Target, the lipid asymmetry maintenance protein MlaB from Caedibacter taeniospiralis: MSLSVKNPNNWRLSGDLTFATVMRVDAQLKTALKENAPIESLSIDLSNLEQIDSAGISLLLNTIHYCKLHNIKLKLVQLNSENAHQLIIIHGLGDIFSGFLATKIN

Starting design, an 83-residue minibinder: MSKKKRRKVLRELAKMIEEAIEELKEEEEKGGLSEEAPEKIFKFLAKVMYEVDELRQKYPDDEEVKEVLRLLRKLARELLKRI

The predicted pose of the binder on its target:
């Protein structure tokens, strides 16, 4: 599991986003937010995520919360996993995520 | 897991989620939140969403599972509503 900072406003997450990894990934994200201080907008590429479970969805929700709190316009791009979309729907979070995903969830 | 044990676990989860919602409302009433309060709720949410989803996979038609999912959605909305 790794976070890659291409530039201060465009990042990529790769690997597993699961109950076993979410606390470490959250720490990496918070460190990167402090070190890179994205101003106004942040795009996180999720195309290289491998496994994701409901704990992983909660991390994405926490990232949305942090960015809203700090007035960062967040985009979660290339969340291509059908499993991830189903988990968002199952938890009734479709409307919350729809404003942050490049692809709408129905 | 027996039906009796499942119901006990689900009722305990529901109670914990309701308490988390109330804690979040109390922190807002005190004039705002530190980063610590949202992080505590995040750790709780990650654990509970994981555990409820495990139960949902085993018991997809259980009405108490559906109720706990509804409460989790309410908690998530309360978290985001504060900003």
């Amino acid at each position: 599991m790794s976070l890659s900072v291409k530039n201060p406003n465009n990042w990529r997450l790769s690997g597993d986003l699961t109950f076993a990894t979410v606390m470490r990934v959250d720490a990496q994200l918070k460190t990167a937010l402090k070190e890179n201080a994205p101003i106004e907008s942040l795009s996180i590429d999720l195309s290289n995520l491998e496994q994701i479970d409901s704990a992983g969805i909660s991390l994405l929700l926490n990232t949305i919360h942090y960015c809203k709190l700090h007035n960062i316009k967040l985009k979660l791009v290339q969340l291509n996993s059908e499993n991830a979309h189903q988990l968002i729907i199952i938890h009734g979070l479709g409307d919350i995520f729809s404003g942050f995903l490049a692809t709408k969830i129905n | 897991m027996s039906k009796k044990k499942r119901r006990k676990v689900l009722r305990e989860l529901a109670k914990m989620i309701e308490e988390a919602i109330e804690e979040l409302k109390e922190e807002e009433e005190k004039g705002g939140l530190s980063e610590e309060a949202p992080e505590k709720i995040f750790k709780f949410l990650a654990k509970v969403m994981y555990e409820v989803d495990e139960l949902r996979q085993k018991y997809p038609d259980d009405e108490e599972v559906k109720e706990v999912l509804r409460l989790l959605r309410k908690l998530a909305r309360e978290l985001l509503k504060r900003i």

The site was a mostly helical face of MlaB, covered by the binder's second and third helices. From helix 2, F42 lay against target M23, D26, S58, L59 and N62, while M49 met target S54, I57, S58 and H91. Binder Y50 rested on target F19, and binder D53 hydrogen-bonded to target S54. From helix 3, R77 formed a salt bridge with target D95, and binder L79, L80 and the terminal I83 gathered around target H65.

All structures and effects on binding described here were computed by structure prediction, not measured in a laboratory. Each variant carried mutations in the binder and was compared with its parent, the best design at that point.

P38L+L79V left predicted affinity about the same. In helix 2, proline 38 had made no consistent contact, whereas leucine reached target H65 and L69. In helix 3, the shorter valine at 79 nearly lost touch with target H65. The two effects may have cancelled, or both may have been small. Neither mutation was kept.

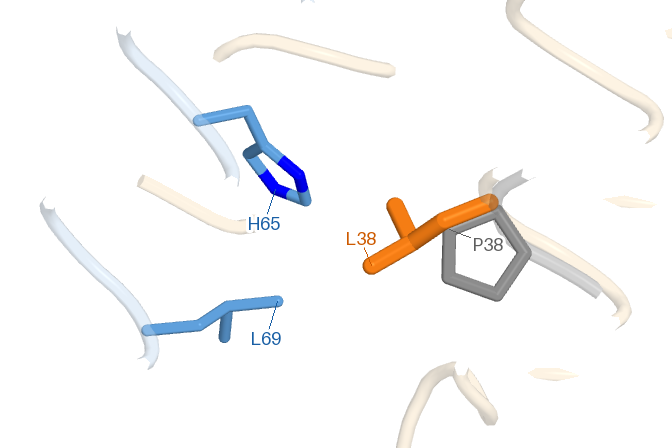
P38L beside target H65 and L69, with the old side chain in gray, the new one in orange and target residues in blue. Only one of the repeated predictions is pictured each time, with dashes for its possible hydrogen bonds; some don't hold up in repeat predictions, and the text doesn't count them.

K47R made no appreciable difference to predicted affinity. The lysine in helix 2 had only grazed target F19, and arginine lay more fully against the ring while keeping the positive charge. The added contact brought no evident benefit, and the parent was retained.

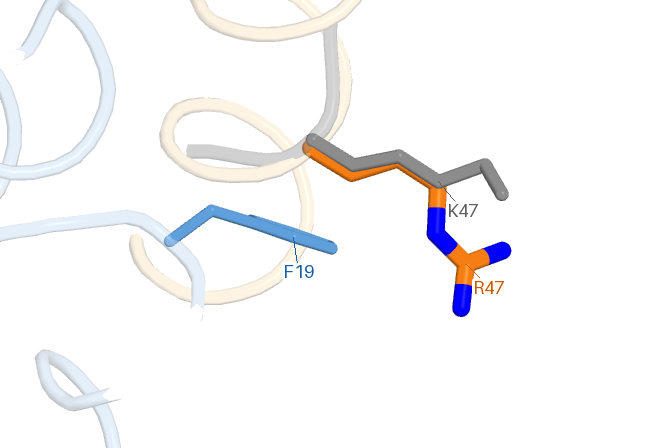
K47R shown with target F19.

With K47M, predicted affinity was again essentially unchanged. Methionine, like lysine, only brushed target F19. Removing the charge had little effect, suggesting that this position lay at a tolerant edge of the interface.

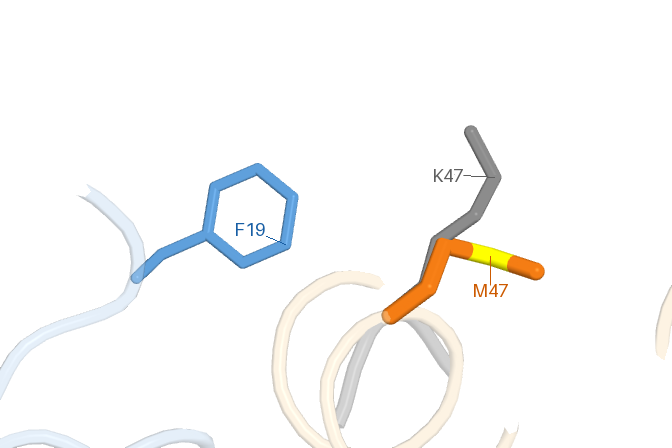
K47M shown with target F19.

M49Q caused a large predicted loss. Methionine had fitted among target S54, I57, S58 and H91. Glutamine stayed against H91 and hydrogen-bonded to S58, but gave up S54 and I57. Binder F42 also exchanged its contacts with target M23, D26 and S58 for L61 and H65. Burying an amide means stripping water from it, and the hydrogen bond probably could not repay both that cost and the lost nonpolar packing.

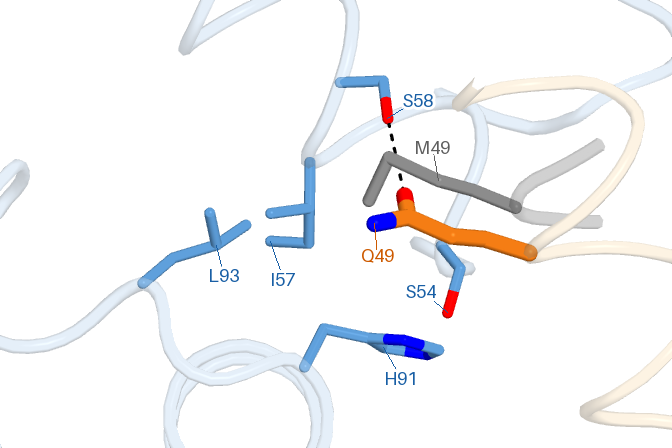
M49Q among target S54, I57, S58, H91 and L93.

Predicted affinity decreased with L69N. This leucine in binder helix 3 had made only glancing contact with target I90 and H91, and asparagine formed a hydrogen bond to H91. The contacts alone did not explain the loss. Asparagine is less hydrophobic and a poorer helix former, so it may have weakened the binder's own structure.

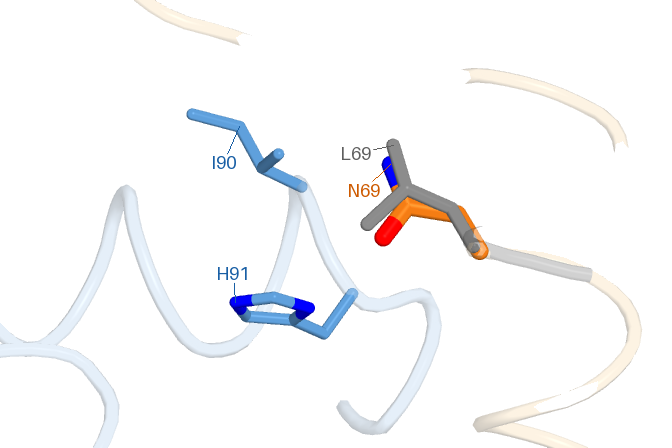
Binder L69N near target I90 and H91.

P38Y produced neither a predicted gain nor a loss. Tyrosine reached target H65 from a position where proline had lacked a stable partner. As with the earlier leucine, a larger side chain here added contact without a clear advantage, and the starting design remained the parent.

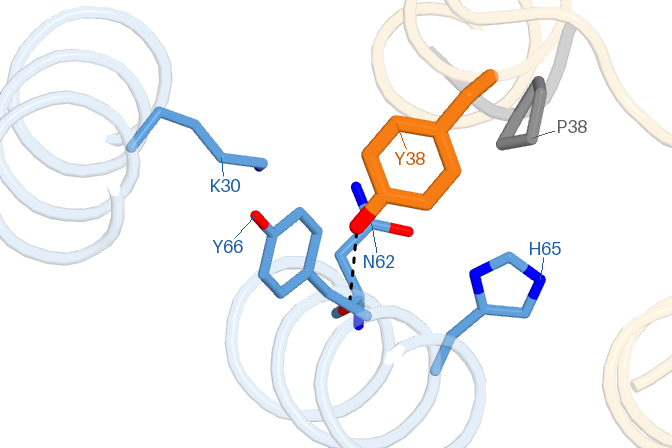
P38Y with target K30, N62, H65 and Y66.

I83V increased predicted affinity and was carried forward. The binder's terminal isoleucine had touched target H65, K68 and L69, and valine kept the latter two in this model. No new contact accounted for the gain, although the smaller branched side chain may have been easier to accommodate at the end of the chain.

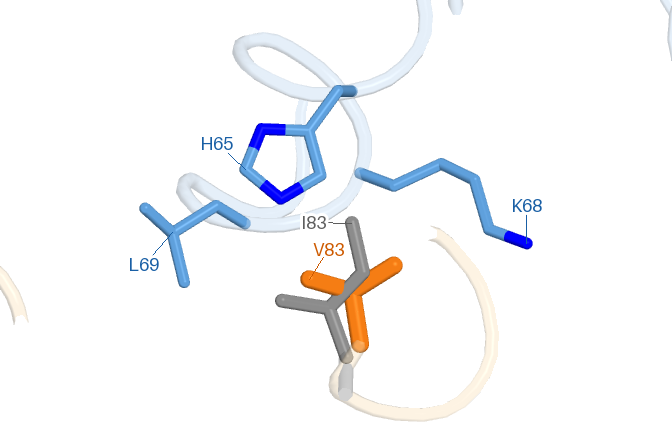
I83V beside target H65, K68 and L69.

M49Q, now made on the I83V parent, again sharply decreased predicted affinity. Glutamine touched target S54 and H91 but lost I57 and S58, and binder D53 came close to the like-charged target D53. A new hydrogen bond from binder E39 to target N62 did not compensate. Both glutamine variants lost contact with target I57, supporting the inference that this pocket favored a nonpolar side chain.

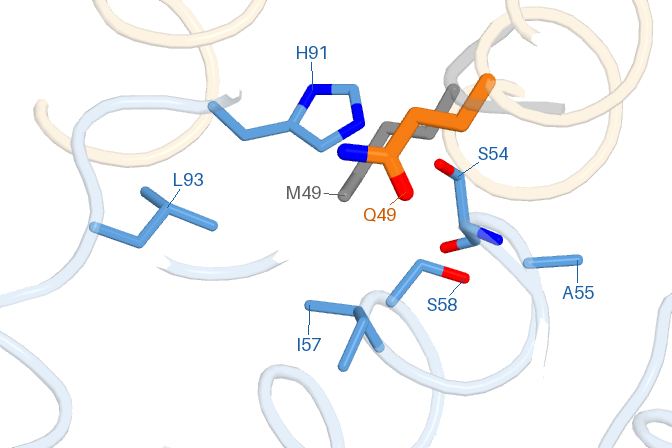
M49Q among target S54, A55, I57, S58, H91 and L93.

L80V gave a predicted loss. Near the end of helix 3, leucine had rested on target H65 and I96. Valine kept I96 and met target L61 and K68, but no longer lay against H65. Its shorter, beta-branched side chain may have filled the space less well or suited the helix less, despite the new neighbors.

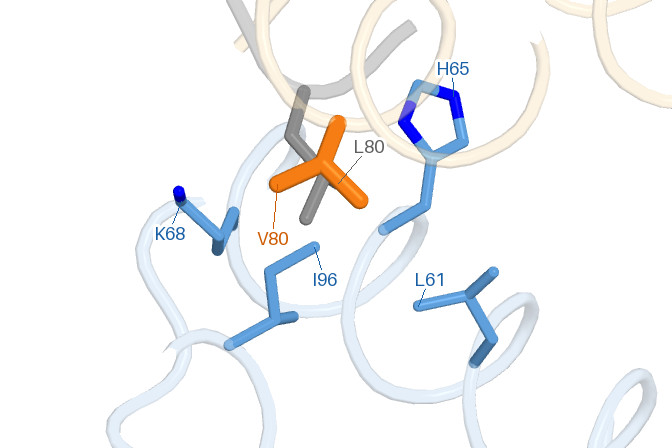
L80V with target L61, H65, K68 and I96.

Y50A also lowered predicted affinity. Alanine in helix 2 still touched target F19, as tyrosine had, but a methyl group offers far less surface than an aromatic ring. The loss probably reflected poorer coverage of the target phenylalanine, which a new hydrogen bond from binder D53 to the backbone of target S54 did not offset.

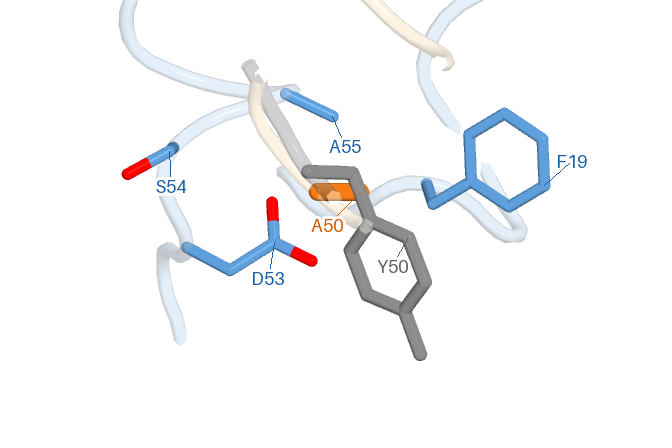
Y50A with target F19, D53, S54 and A55.

F42A+R56F led to a large decrease in predicted affinity. In the parent, F42 spanned target V22, M23, D26, S58, L59 and N62, whereas alanine reached only N62. Farther along helix 2, phenylalanine at 56 lay against target I90 as arginine had. Emptying the space held by the F42 ring was the likelier cause, although neither mutation was tested alone.

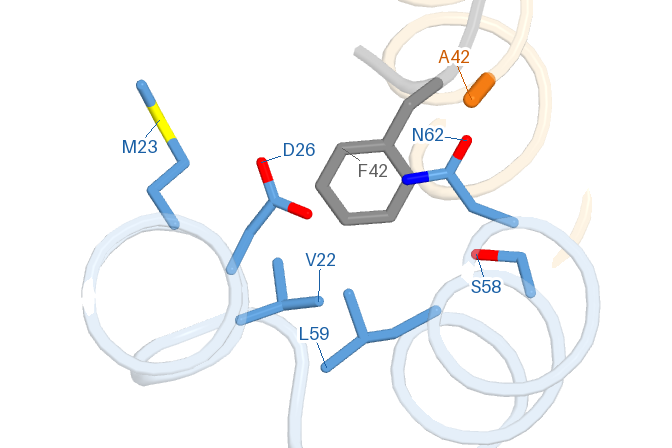
F42A among target V22, M23, D26, S58, L59 and N62.

Predicted affinity fell steeply with L45I+A76E. At 45 in helix 2, leucine had skimmed target S58 and L61, and isoleucine skimmed only S58. At 76 in helix 3, alanine had been just within reach of target L61, L93 and I96, and glutamate pressed against the two leucines. A carboxylate on this hydrophobic patch was plausibly costly, but its effect could not be separated from that of L45I.

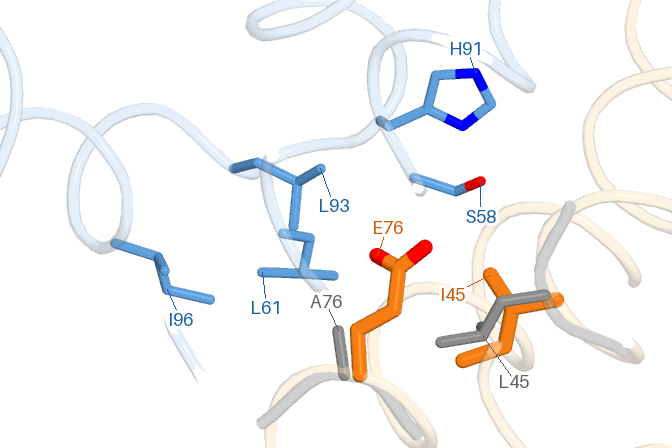
L45I and A76E with target S58, L61, H91, L93 and I96.

L80F produced a predicted gain. Phenylalanine preserved the leucine's contacts with target H65 and I96 and extended to L61, I64 and K68. The backbone of binder L79 also gained a hydrogen bond to target H65, but that bond had appeared with the unfavorable L80V as well. Fuller packing by the broad ring was therefore the more likely explanation. The parent now carried L80F+I83V.

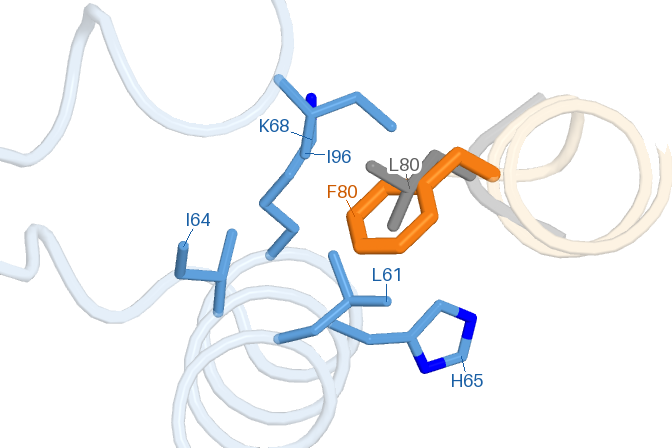
L80F among target L61, I64, H65, K68 and I96.

K47I+F80L resulted in a large predicted loss. Isoleucine at 47 made closer contact with target F19 than lysine had, while the return to leucine at 80 gave up target L61, I64 and K68. The result was consistent with the value of the ring at 80. Arginine and methionine had been neutral at 47, but isoleucine was never tested alone and may have added to the loss.

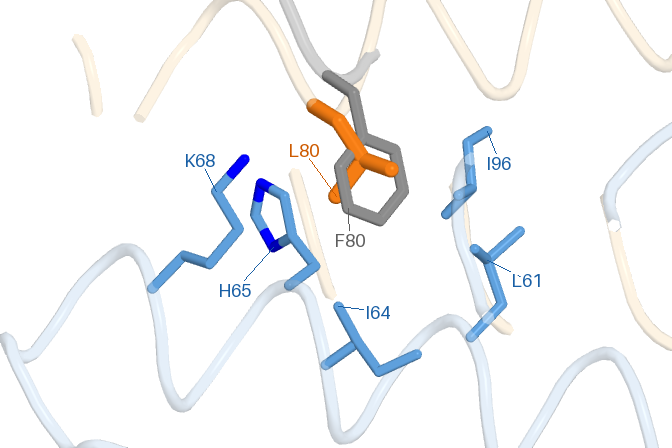
F80L among target L61, I64, H65, K68 and I96.

For M49H+F80S, predicted affinity decreased greatly. Histidine at 49 hydrogen-bonded to target H91 and touched S54 and L93, but lost I57 and S58. Serine at 80 met only target D95 and I96, leaving most of the ring's former partners. The binder shifted on the target, separating binder F42 from target N62 and binder K43 from target M23. Making two hydrophobic anchors more polar probably loosened the fit, though the share of each was unresolved.

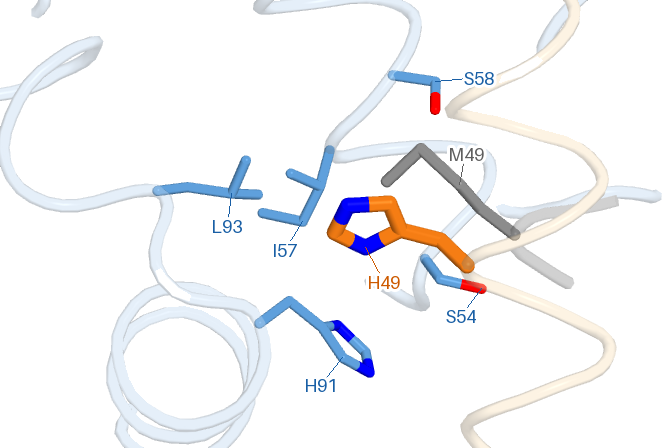
M49H among target S54, I57, S58, H91 and L93.

A large predicted loss followed A76G. Alanine had lightly touched target L61 and L93, whereas glycine only grazed I96. The end of the binder also lost contacts: the L79 backbone with target H65, F80 with target K68, and V83 with target L69. Glycine has no side chain and makes helices more flexible, so it may have unsettled this whole stretch.

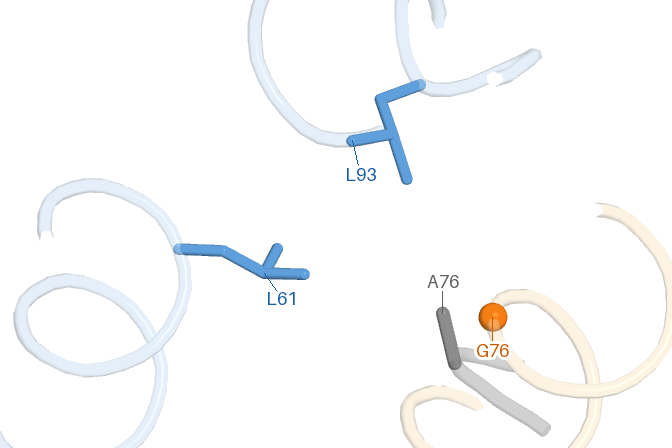
A76G beside target L61 and L93.

A76I+L79F increased predicted affinity, and both mutations were kept. Isoleucine settled against target L61 and L93, which alanine had scarcely reached. Phenylalanine at 79 maintained both the packing and the backbone hydrogen bond with target H65. Elsewhere, binder F42 gained contact with target V22, and binder Y50 lost contact with target D53. Better nonpolar filling at 76 would fit the losses in the glutamate and glycine variants, but the new ring at 79 may also have contributed.

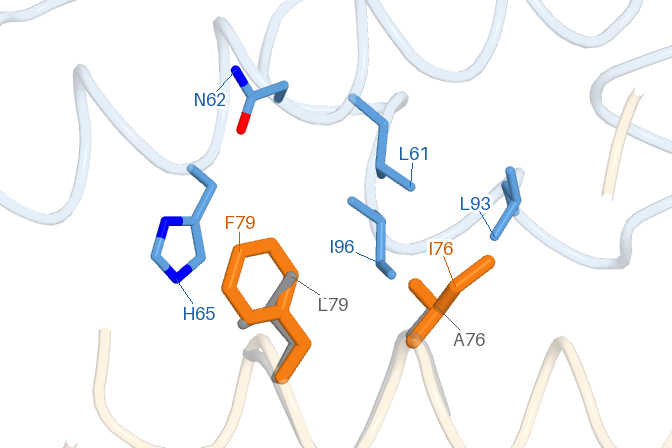
A76I and L79F with target L61, N62, H65, L93 and I96.

The best design overall combined A76I+L79F+L80F+I83V. It showed a large predicted gain in affinity over the starting design, and its interface was modelled with confidence.

Final design: MSKKKRRKVLRELAKMIEEAIEELKEEEEKGGLSEEAPEKIFKFLAKVMYEVDELRQKYPDDEEVKEVLRLLRKLIREFFKRV

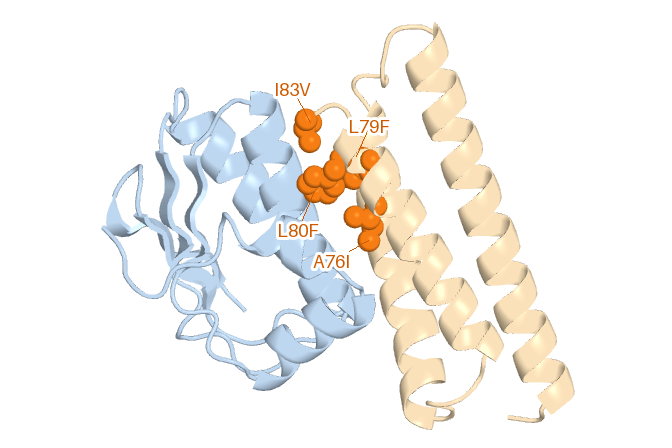
The final complex, with the target in pale blue, the binder in pale orange and the side chains that differ from the start as orange spheres.

The predictions favored a binder that met MlaB with well-fitted nonpolar side chains from two helices. On helix 2, these were an aromatic ring at 42 between target M23 and L59, methionine at 49 reaching target I57, and an aromatic at 50 over target F19. On helix 3, they favored phenylalanine at 80 against target L61, I64 and I96, and the pairing of isoleucine at 76 with phenylalanine at 79, followed by a compact valine at the terminus. The hydrogen bond from binder D53 to target S54 and the salt bridge from binder R77 to target D95 were present in the final design but were not tested directly. Binder positions 38 and 47 offered little to gain with the residues tried.

The predictions argued against polar replacements at binder 49 and 69, smaller side chains at 50 and 80, and glycine at 76. On the weaker evidence of paired mutations, they also disfavored removing the ring at 42 or placing a negative charge at 76. New hydrogen bonds did not make up for lost hydrophobic packing at these anchors.